The starting design is a nanobody (VHH) that rests against several helices of an ArpU family phage packaging/lysis transcriptional regulator from Facklamia hominis.

Target: MVFEDKELNYKKTKRNVERAINQYYKSLTRIATSHQPKITQSFSLSMSAPTGAFYSKTENAALSLMDSDDLAYVQKIANVVNSLNDEYREVIIESYFKKIPNDLLADKIGVSVSTLLIKKRECLELFAYGLDIDEYE

Starting design: QVQLVESGGGLVQPGGSLRLSCVDSRSILLYPNMNWYRQAPGKERELVAALTLEGTPNYADSVKGRFTISRDNAKNTVYLQMRDLKPEDTAVYYCNLEGFLALDDDPWGQGTQVTVSS

This is the structural model for those sequences.
Amino acid sequence: MVFEDKELNYKKTKRNVERAINQYYKSLTRIATSHQPKITQSFSLSMSAPTGAFYSKTENAALSLMDSDDLAYVQKIANVVNSLNDEYREVIIESYFKKIPNDLLADKIGVSVSTLLIKKRECLELFAYGLDIDEYE
Amino acid sequence: QVQLVESGGGLVQPGGSLRLSCVDSRSILLYPNMNWYRQAPGKERELVAALTLEGTPNYADSVKGRFTISRDNAKNTVYLQMRDLKPEDTAVYYCNLEGFLALDDDPWGQGTQVTVSS
């Protein structure tokens, strides 16, 4: 029995990508505003203190719990974006993350708007595949 | 694009102090690494201090114990507190903010001049 390749459900895949990017910015905001509005030299993840086991367990555990899920998610998104070739990486960042208007971005990279729209779809599909959020008919 | 504005430089006597700041008011990206570099006349730009998102500082040996780097993530601002300044610290100081998403040519500002002389 031979299985046919399924067609990408572009609409659902794009929705998933938009949700993933929204979550990326939410995670960034939580990291930036959680418990470190005044970051100083004294804030340390160091294990050098003589009572380090107890002290670092309490402080590091609290910091780790607050930042690790959000930071891990931000890193996951960044790793997929940064694995794209230079052209697709520029297109995904400028268009889907930064929301630069199509005519401005097309001018910047030296293509027509119609060519840009093709590239936007291609990089969206690669990004979705890298995150395992692509959906099929 | 992103614009970085360094400030706080000036002319100071040996042993004096300055506090540099660098702000990126147009970026909403949280930067995992915030750095200060300096470039003296006729020399290559060198890393002076680095600060990770977790708050771990790293310093060049020549400034360790005299310089302190810090950040305010809510304002995307990095600071460099310089104490016990020496003539060899004379340079243009640049901040550099490294984002999670890699684009060509991370932004550099025009820098701020620090001059240490009697």

Every structure and change in binding here is computed, with none measured. Numbering is sequential along each chain, not by an antibody scheme.

CDR3 makes most of the interface. Binder L101 sits in a hydrophobic pocket of target Y24, A78, V81, I93 and F97, while binder F100 lies against target L28, L71 and V74. The loop's backbone hydrogen-bonds to target N82 and R89. Leucines from CDR1 and CDR2 add nonpolar contacts. Each variant is built on the incumbent, the best design so far, and compared with it.

L29M+L30I+L53R replaces leucines that touch target L28 (binder L29), I31 and A32 (binder L30), and L71 (binder L53). Predicted affinity falls, and the variant has no reliable placement. Arginine may suit this nonpolar surface poorly, but its effect is not isolated.

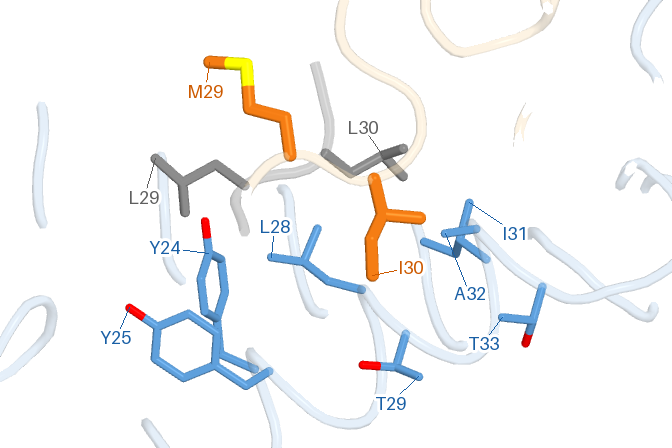
L30I+L29M on the incumbent's pose near target L28, I31 and A32, with old side chains gray, new ones orange and target residues blue. These views use one predicted model apiece and draw its polar contacts as dashes; only those that persist from model to model count as bonds in the text.

L29P+L30F+L53Q+L103I changes the same three leucines, plus one that rests on target I93. The variant is inferior by the score, and its position is uncertain. Proline could distort CDR1, and glutamine offers less hydrophobic surface than leucine.

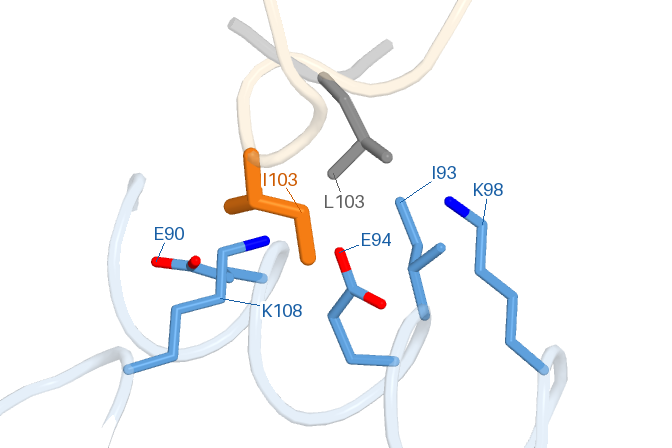
L103I near target I93 and E94, overlaid on the incumbent's pose.

L29I+L53I+L101I swaps in isomers for the leucines at target L28, target L71 and the pocket. It is expected to be a weaker binder. No dependable contacts emerge, though branching nearer the backbone may spoil the fit even with hydrophobicity preserved.

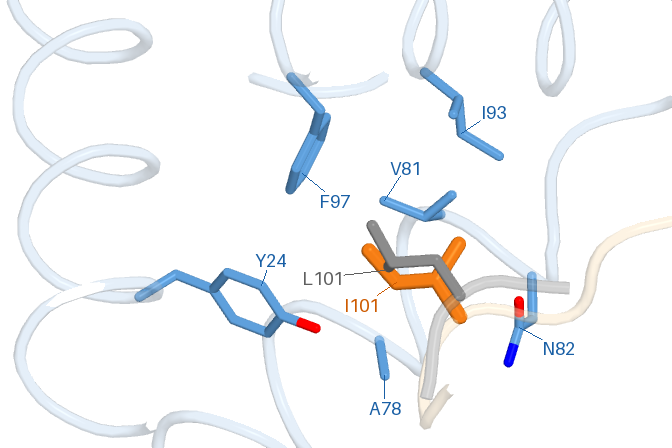
L101I among target Y24, A78, V81, I93 and F97.

L53V+L101R+L103D alters the side chains at target L71, the pocket and target I93. Predicted affinity drops, with no settled pose. Placing charges against nonpolar residues is a plausible cost.

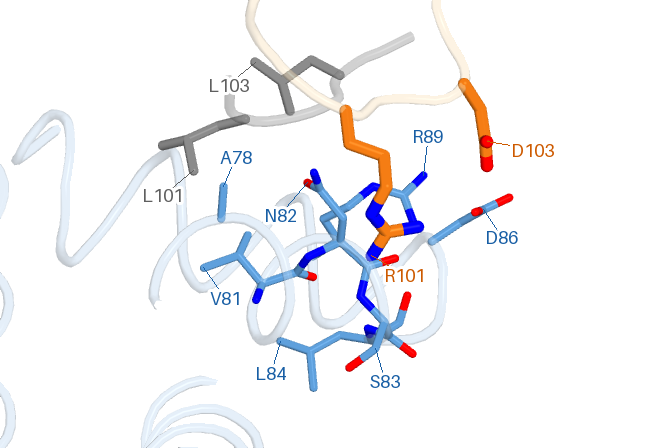
L101R+L103D near target V81, N82 and R89, overlaid on the incumbent's pose.

In P57A+L101E+D104G, the original proline has no lasting contact, the leucine occupies the pocket and the aspartate grazes target R89. The result is inferior by the score and cannot be placed with confidence. Burying glutamate would mean shedding its water, a likely penalty.

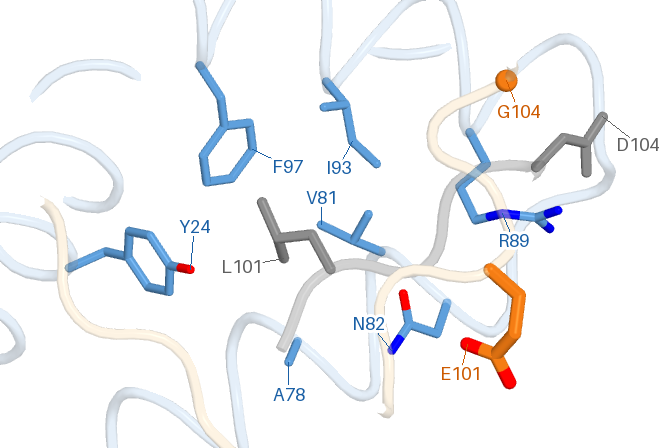
L101E+D104G near target Y24, R89 and F97, overlaid on the incumbent's pose.

L29Y+F100D+A102G replaces two side chains lying on target L28, and the alanine whose backbone bonds to target N82 and R89. Predicted affinity falls, leaving the pose unresolved. Aspartate may forfeit the ring's packing, while glycine may loosen the loop.

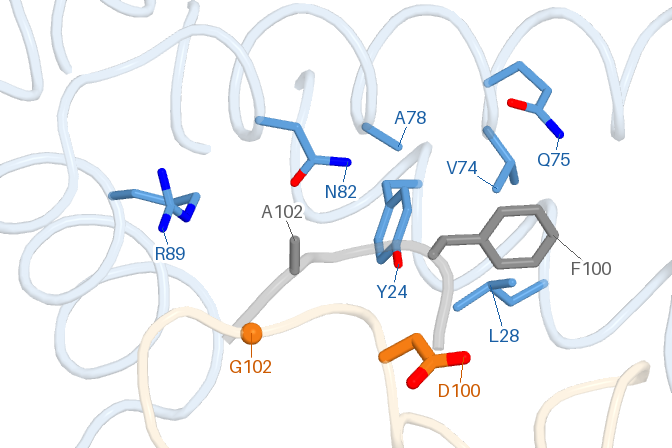
F100D+A102G near target L28, V74 and N82, overlaid on the incumbent's pose.

L29F+G55Y+Y59S+F100Y also changes both neighbors of target L28, along with two CDR2 residues lacking regular contacts. A weaker binder is expected. Without a trustworthy pose, the loss cannot be traced to any one mutation.

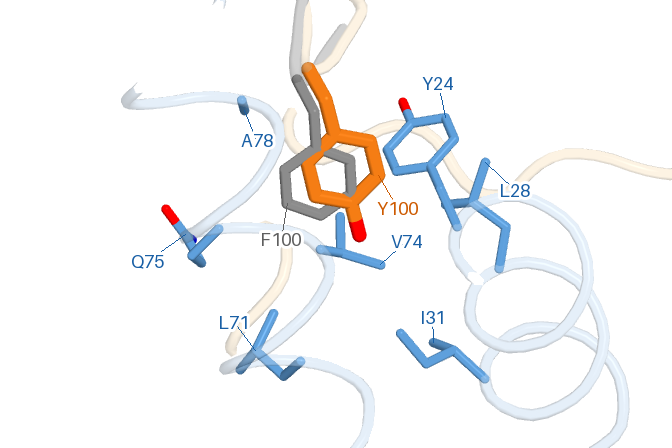
F100Y beside target L28, L71 and V74.

L30M+L101Y+A102Q involves the leucine on target I31 and A32, the pocket leucine and the backbone-bonded alanine. It is inferior by the score, with no clear binding arrangement. Tyrosine's hydroxyl might lack a partner in the pocket.

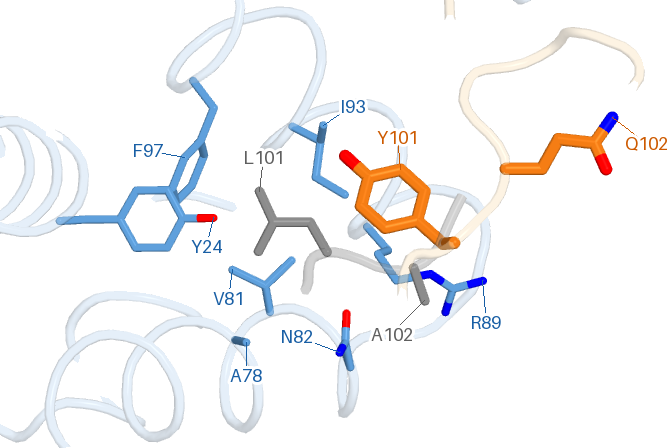
L101Y+A102Q near target Y24, N82 and F97, overlaid on the incumbent's pose.

L29I+L101W+A102N changes those two CDR3 positions and the leucine on target L28. Predicted affinity falls, so the starting design remains the incumbent. The pose is doubtful, and tryptophan may be too large for the pocket.

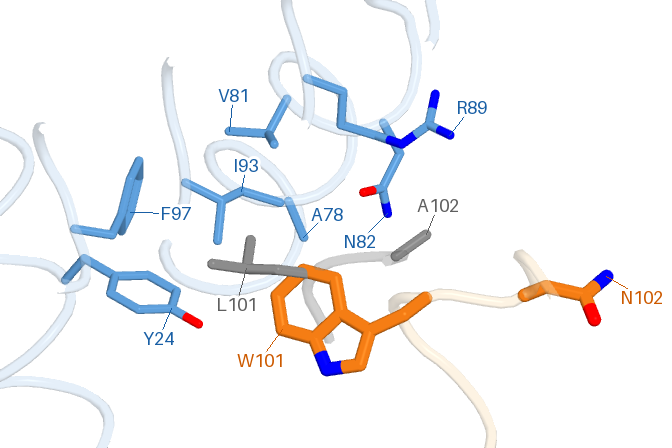
L101W+A102N near target V81, N82 and I93, overlaid on the incumbent's pose.

L101F+A102N+L103S replaces the pocket leucine, the alanine bonded to target N82 and R89, and the leucine on target I93. Predicted affinity rises, and all three mutations are carried forward. Binder F101 meets the same pocket residues, perhaps filling the space more fully. Binder N102 keeps the backbone bonds and adds packing against target N82, while binder S103 has no persistent contact. The pose shifts: binder L53 reaches target A32, binder L53 and F100 leave target L71, and binder L30 leaves target I31. No single mutation can take the credit.

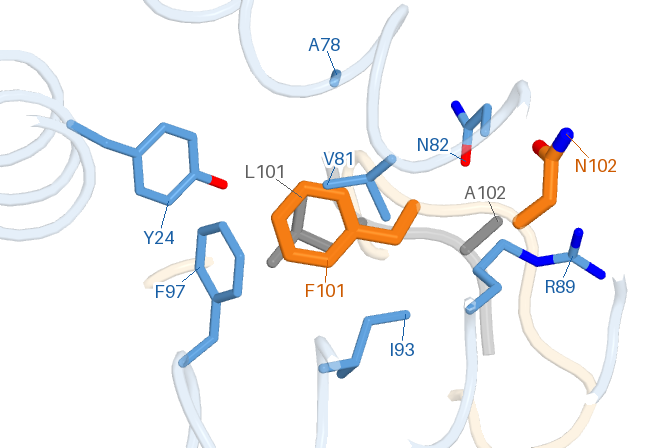
L101F+A102N among target Y24, N82, R89, I93 and F97.

E54N+F100I+F101V removes a glutamate near the like-charged target D67, the ring on target L28 and V74, and the pocket ring. The variant is expected to be a much weaker binder and has no credible pose. Losing both rings probably outweighs any relief of repulsion.

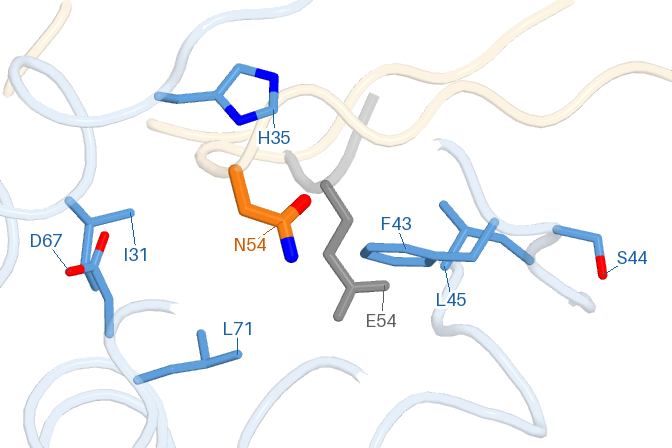
E54N near target H35, D67 and L71.

P32E+E54A+G55Y replaces that glutamate near target D67 and two residues with no stable contacts. Predicted affinity rises sharply, making this the incumbent. In a shifted pose, the backbone of binder A54 hydrogen-bonds to target H35, binder Y55 lies along target H35, Q36 and P37, and binder E32 brushes target Q75. Binder L29 gains target A32 and binder S103 bonds to target R89, although binder D104 nears the like-charged target E94. Relieving repulsion at target D67 and engaging the target loop may both help.

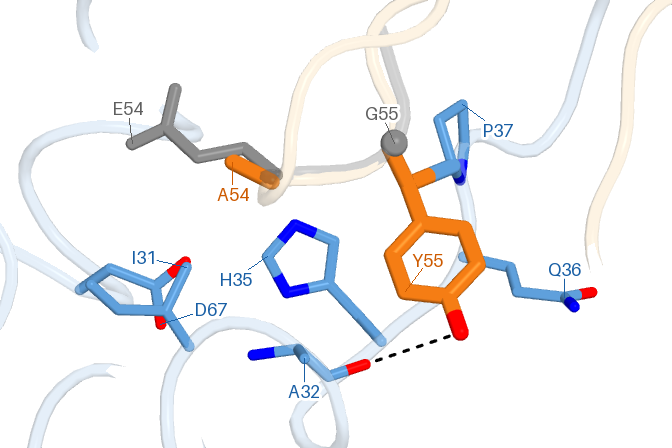
E54A+G55Y near target H35, Q36, P37 and D67, with the earlier binder overlaid on the new pose.

L53F+P57G+F101S+D104F changes the leucine now on target L28, I31 and A32, a noncontacting proline, the pocket ring and an aspartate salt-bridged to target K98. It is far inferior by the score, and its placement is unreliable. Small, polar serine would probably leave the pocket underfilled, though the other mutations may contribute.

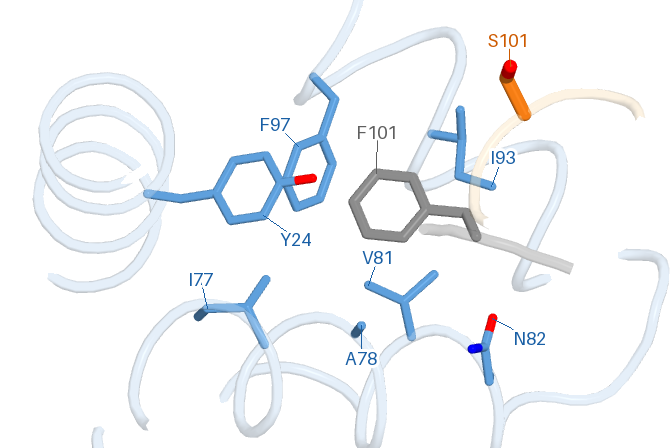
F101S among target Y24, V81 and F97, overlaid on the incumbent's pose.

L29A+T52S+A54L+Y55D alters the leucine on target A32, a threonine without a regular partner, and both residues engaging target H35. Predicted affinity falls steeply. Binder A29 only grazes target L28 and A32, binder L54 touches target H35 and L71, and binder D55 retains only target H35. As the pose moves, binder L53 loses target L28 and A32, and binder R71 loses a hydrogen bond to the target A32 backbone. Poorer packing on this helix likely outweighs new salt bridges from binder D105 to target K98 and K108.

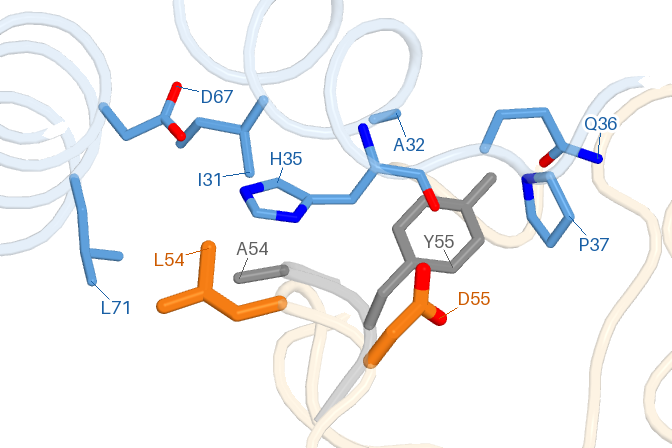
Y55D+A54L near target H35, P37, D67 and L71.

Y55G+T56S+P57T removes the ring on target H35, Q36 and P37 and changes two noncontacting neighbors. Predicted affinity is about level, and the incumbent stays. Binder G55 and S56 skim the target loop, and binder D105 pairs with target K98 in a shifted pose. The tyrosine appears dispensable here, which argues against it alone explaining the earlier gain.

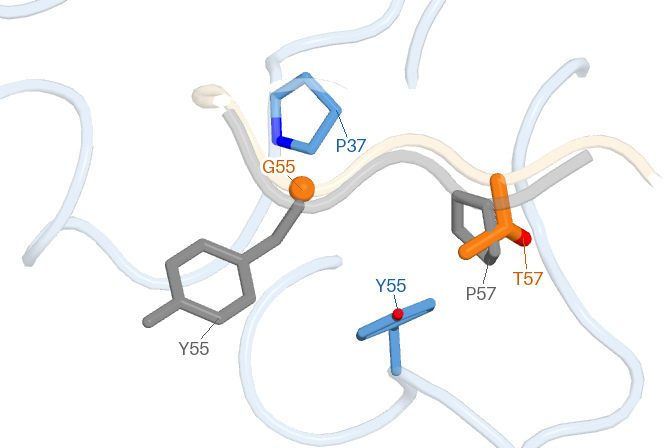
Y55G+P57T near target P37 and the target's own Y55, with the earlier binder overlaid on the new pose.

T56N+P57T+Y59Q+E98I changes four residues with no sustained target contact. It roughly ties by the score and is not kept. Binder N56 and T57 brush target I39, the former also reaching target N60. The salt bridge to target K98 passes from binder D104 to D105, and binder S103 loses its bond to target R89. These peripheral positions seem tolerant.

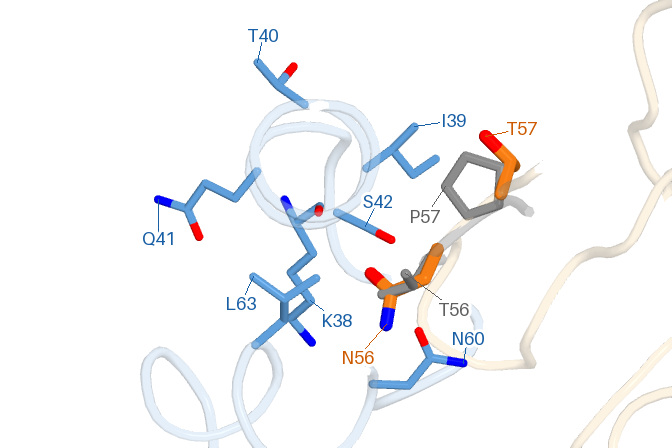
T56N+P57T near target I39 and N60.

N35Q+T56H+N102L replaces two noncontacting residues and the asparagine that nestles against target N82 and R89, bonding to both through its backbone. A much weaker binder is expected. Binder L102 still touches both but loses the backbone bond to target R89. Binder S103 also loses target R89, and binder D104 loses target K98. Leucine may unsettle this polar network, although the mutation at binder position 35 could affect the loops indirectly.

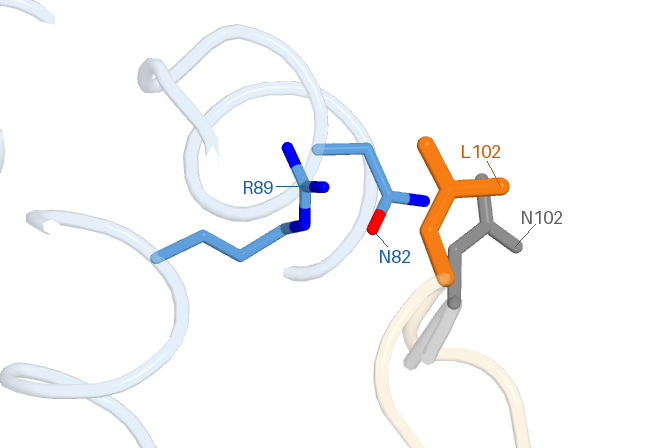
N102L beside target N82 and R89.

R26K+L30I+T56S+P57T changes a leucine now resting on target Y25 and three residues without consistent contacts. It is superior by the score and becomes the incumbent. Binder I30 lightly touches target Y25 and L28, and the other three remain unengaged. The pose shifts, and binder D105 forms a salt bridge with target K98 while replacing binder D104 near target E94. Binder Y55 loses target Q36, and binder S103 loses target R89. These contacts do not clearly explain the gain, since the same bridge appears in variants that do not improve.

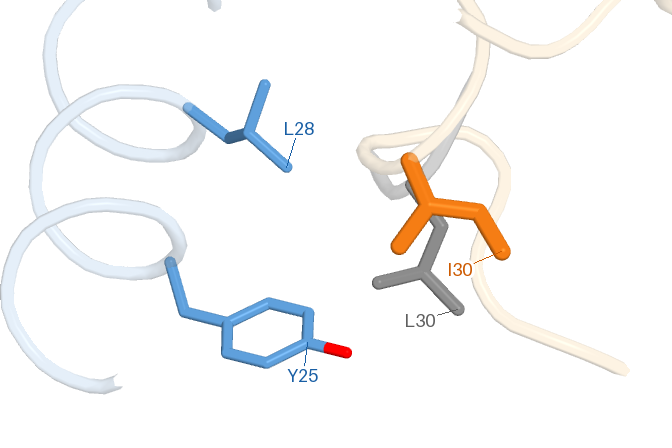
L30I beside target Y25 and L28.

This variant is the best overall, with a confidently modelled interface and predicted affinity far above that of the start. It carries R26K+L30I+P32E+E54A+G55Y+T56S+P57T+L101F+A102N+L103S.

Final design: QVQLVESGGGLVQPGGSLRLSCVDSKSILIYENMNWYRQAPGKERELVAALTLAYSTNYADSVKGRFTISRDNAKNTVYLQMRDLKPEDTAVYYCNLEGFFNSDDDPWGQGTQVTVSS

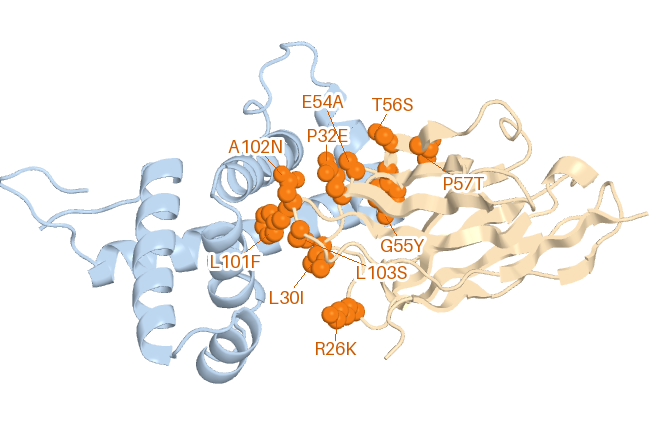
The final complex, with the target pale blue, the binder pale orange and side chains that differ from the start as orange spheres.

The predictions favor a CDR3 with two phenylalanines: binder F101 in the pocket of target Y24, A78, V81, I93 and F97, and binder F100 on target L28 and V74. The loop's backbone should reach target N82 and R89, as it does with asparagine at binder position 102. A nearby binder aspartate can pair with target K98, though target E94 lies close.

Elsewhere they favor leucine at binder positions 29 and 53, covering target L28, I31 and A32, and a small, uncharged residue at binder position 54. Binder Y55 and N73 hydrogen-bond to the target A32 backbone, but the tyrosine looks replaceable, as do binder positions 56 and 57.

Variants are disfavored when binder position 101 holds a charged, polar, beta-branched or oversized side chain, or when binder L29, L53 or F100 is replaced. Acidic residues at binder positions 54 and 55 and leucine at 102 also look best avoided. Every variant combines several mutations, so each of these preferences is an inference.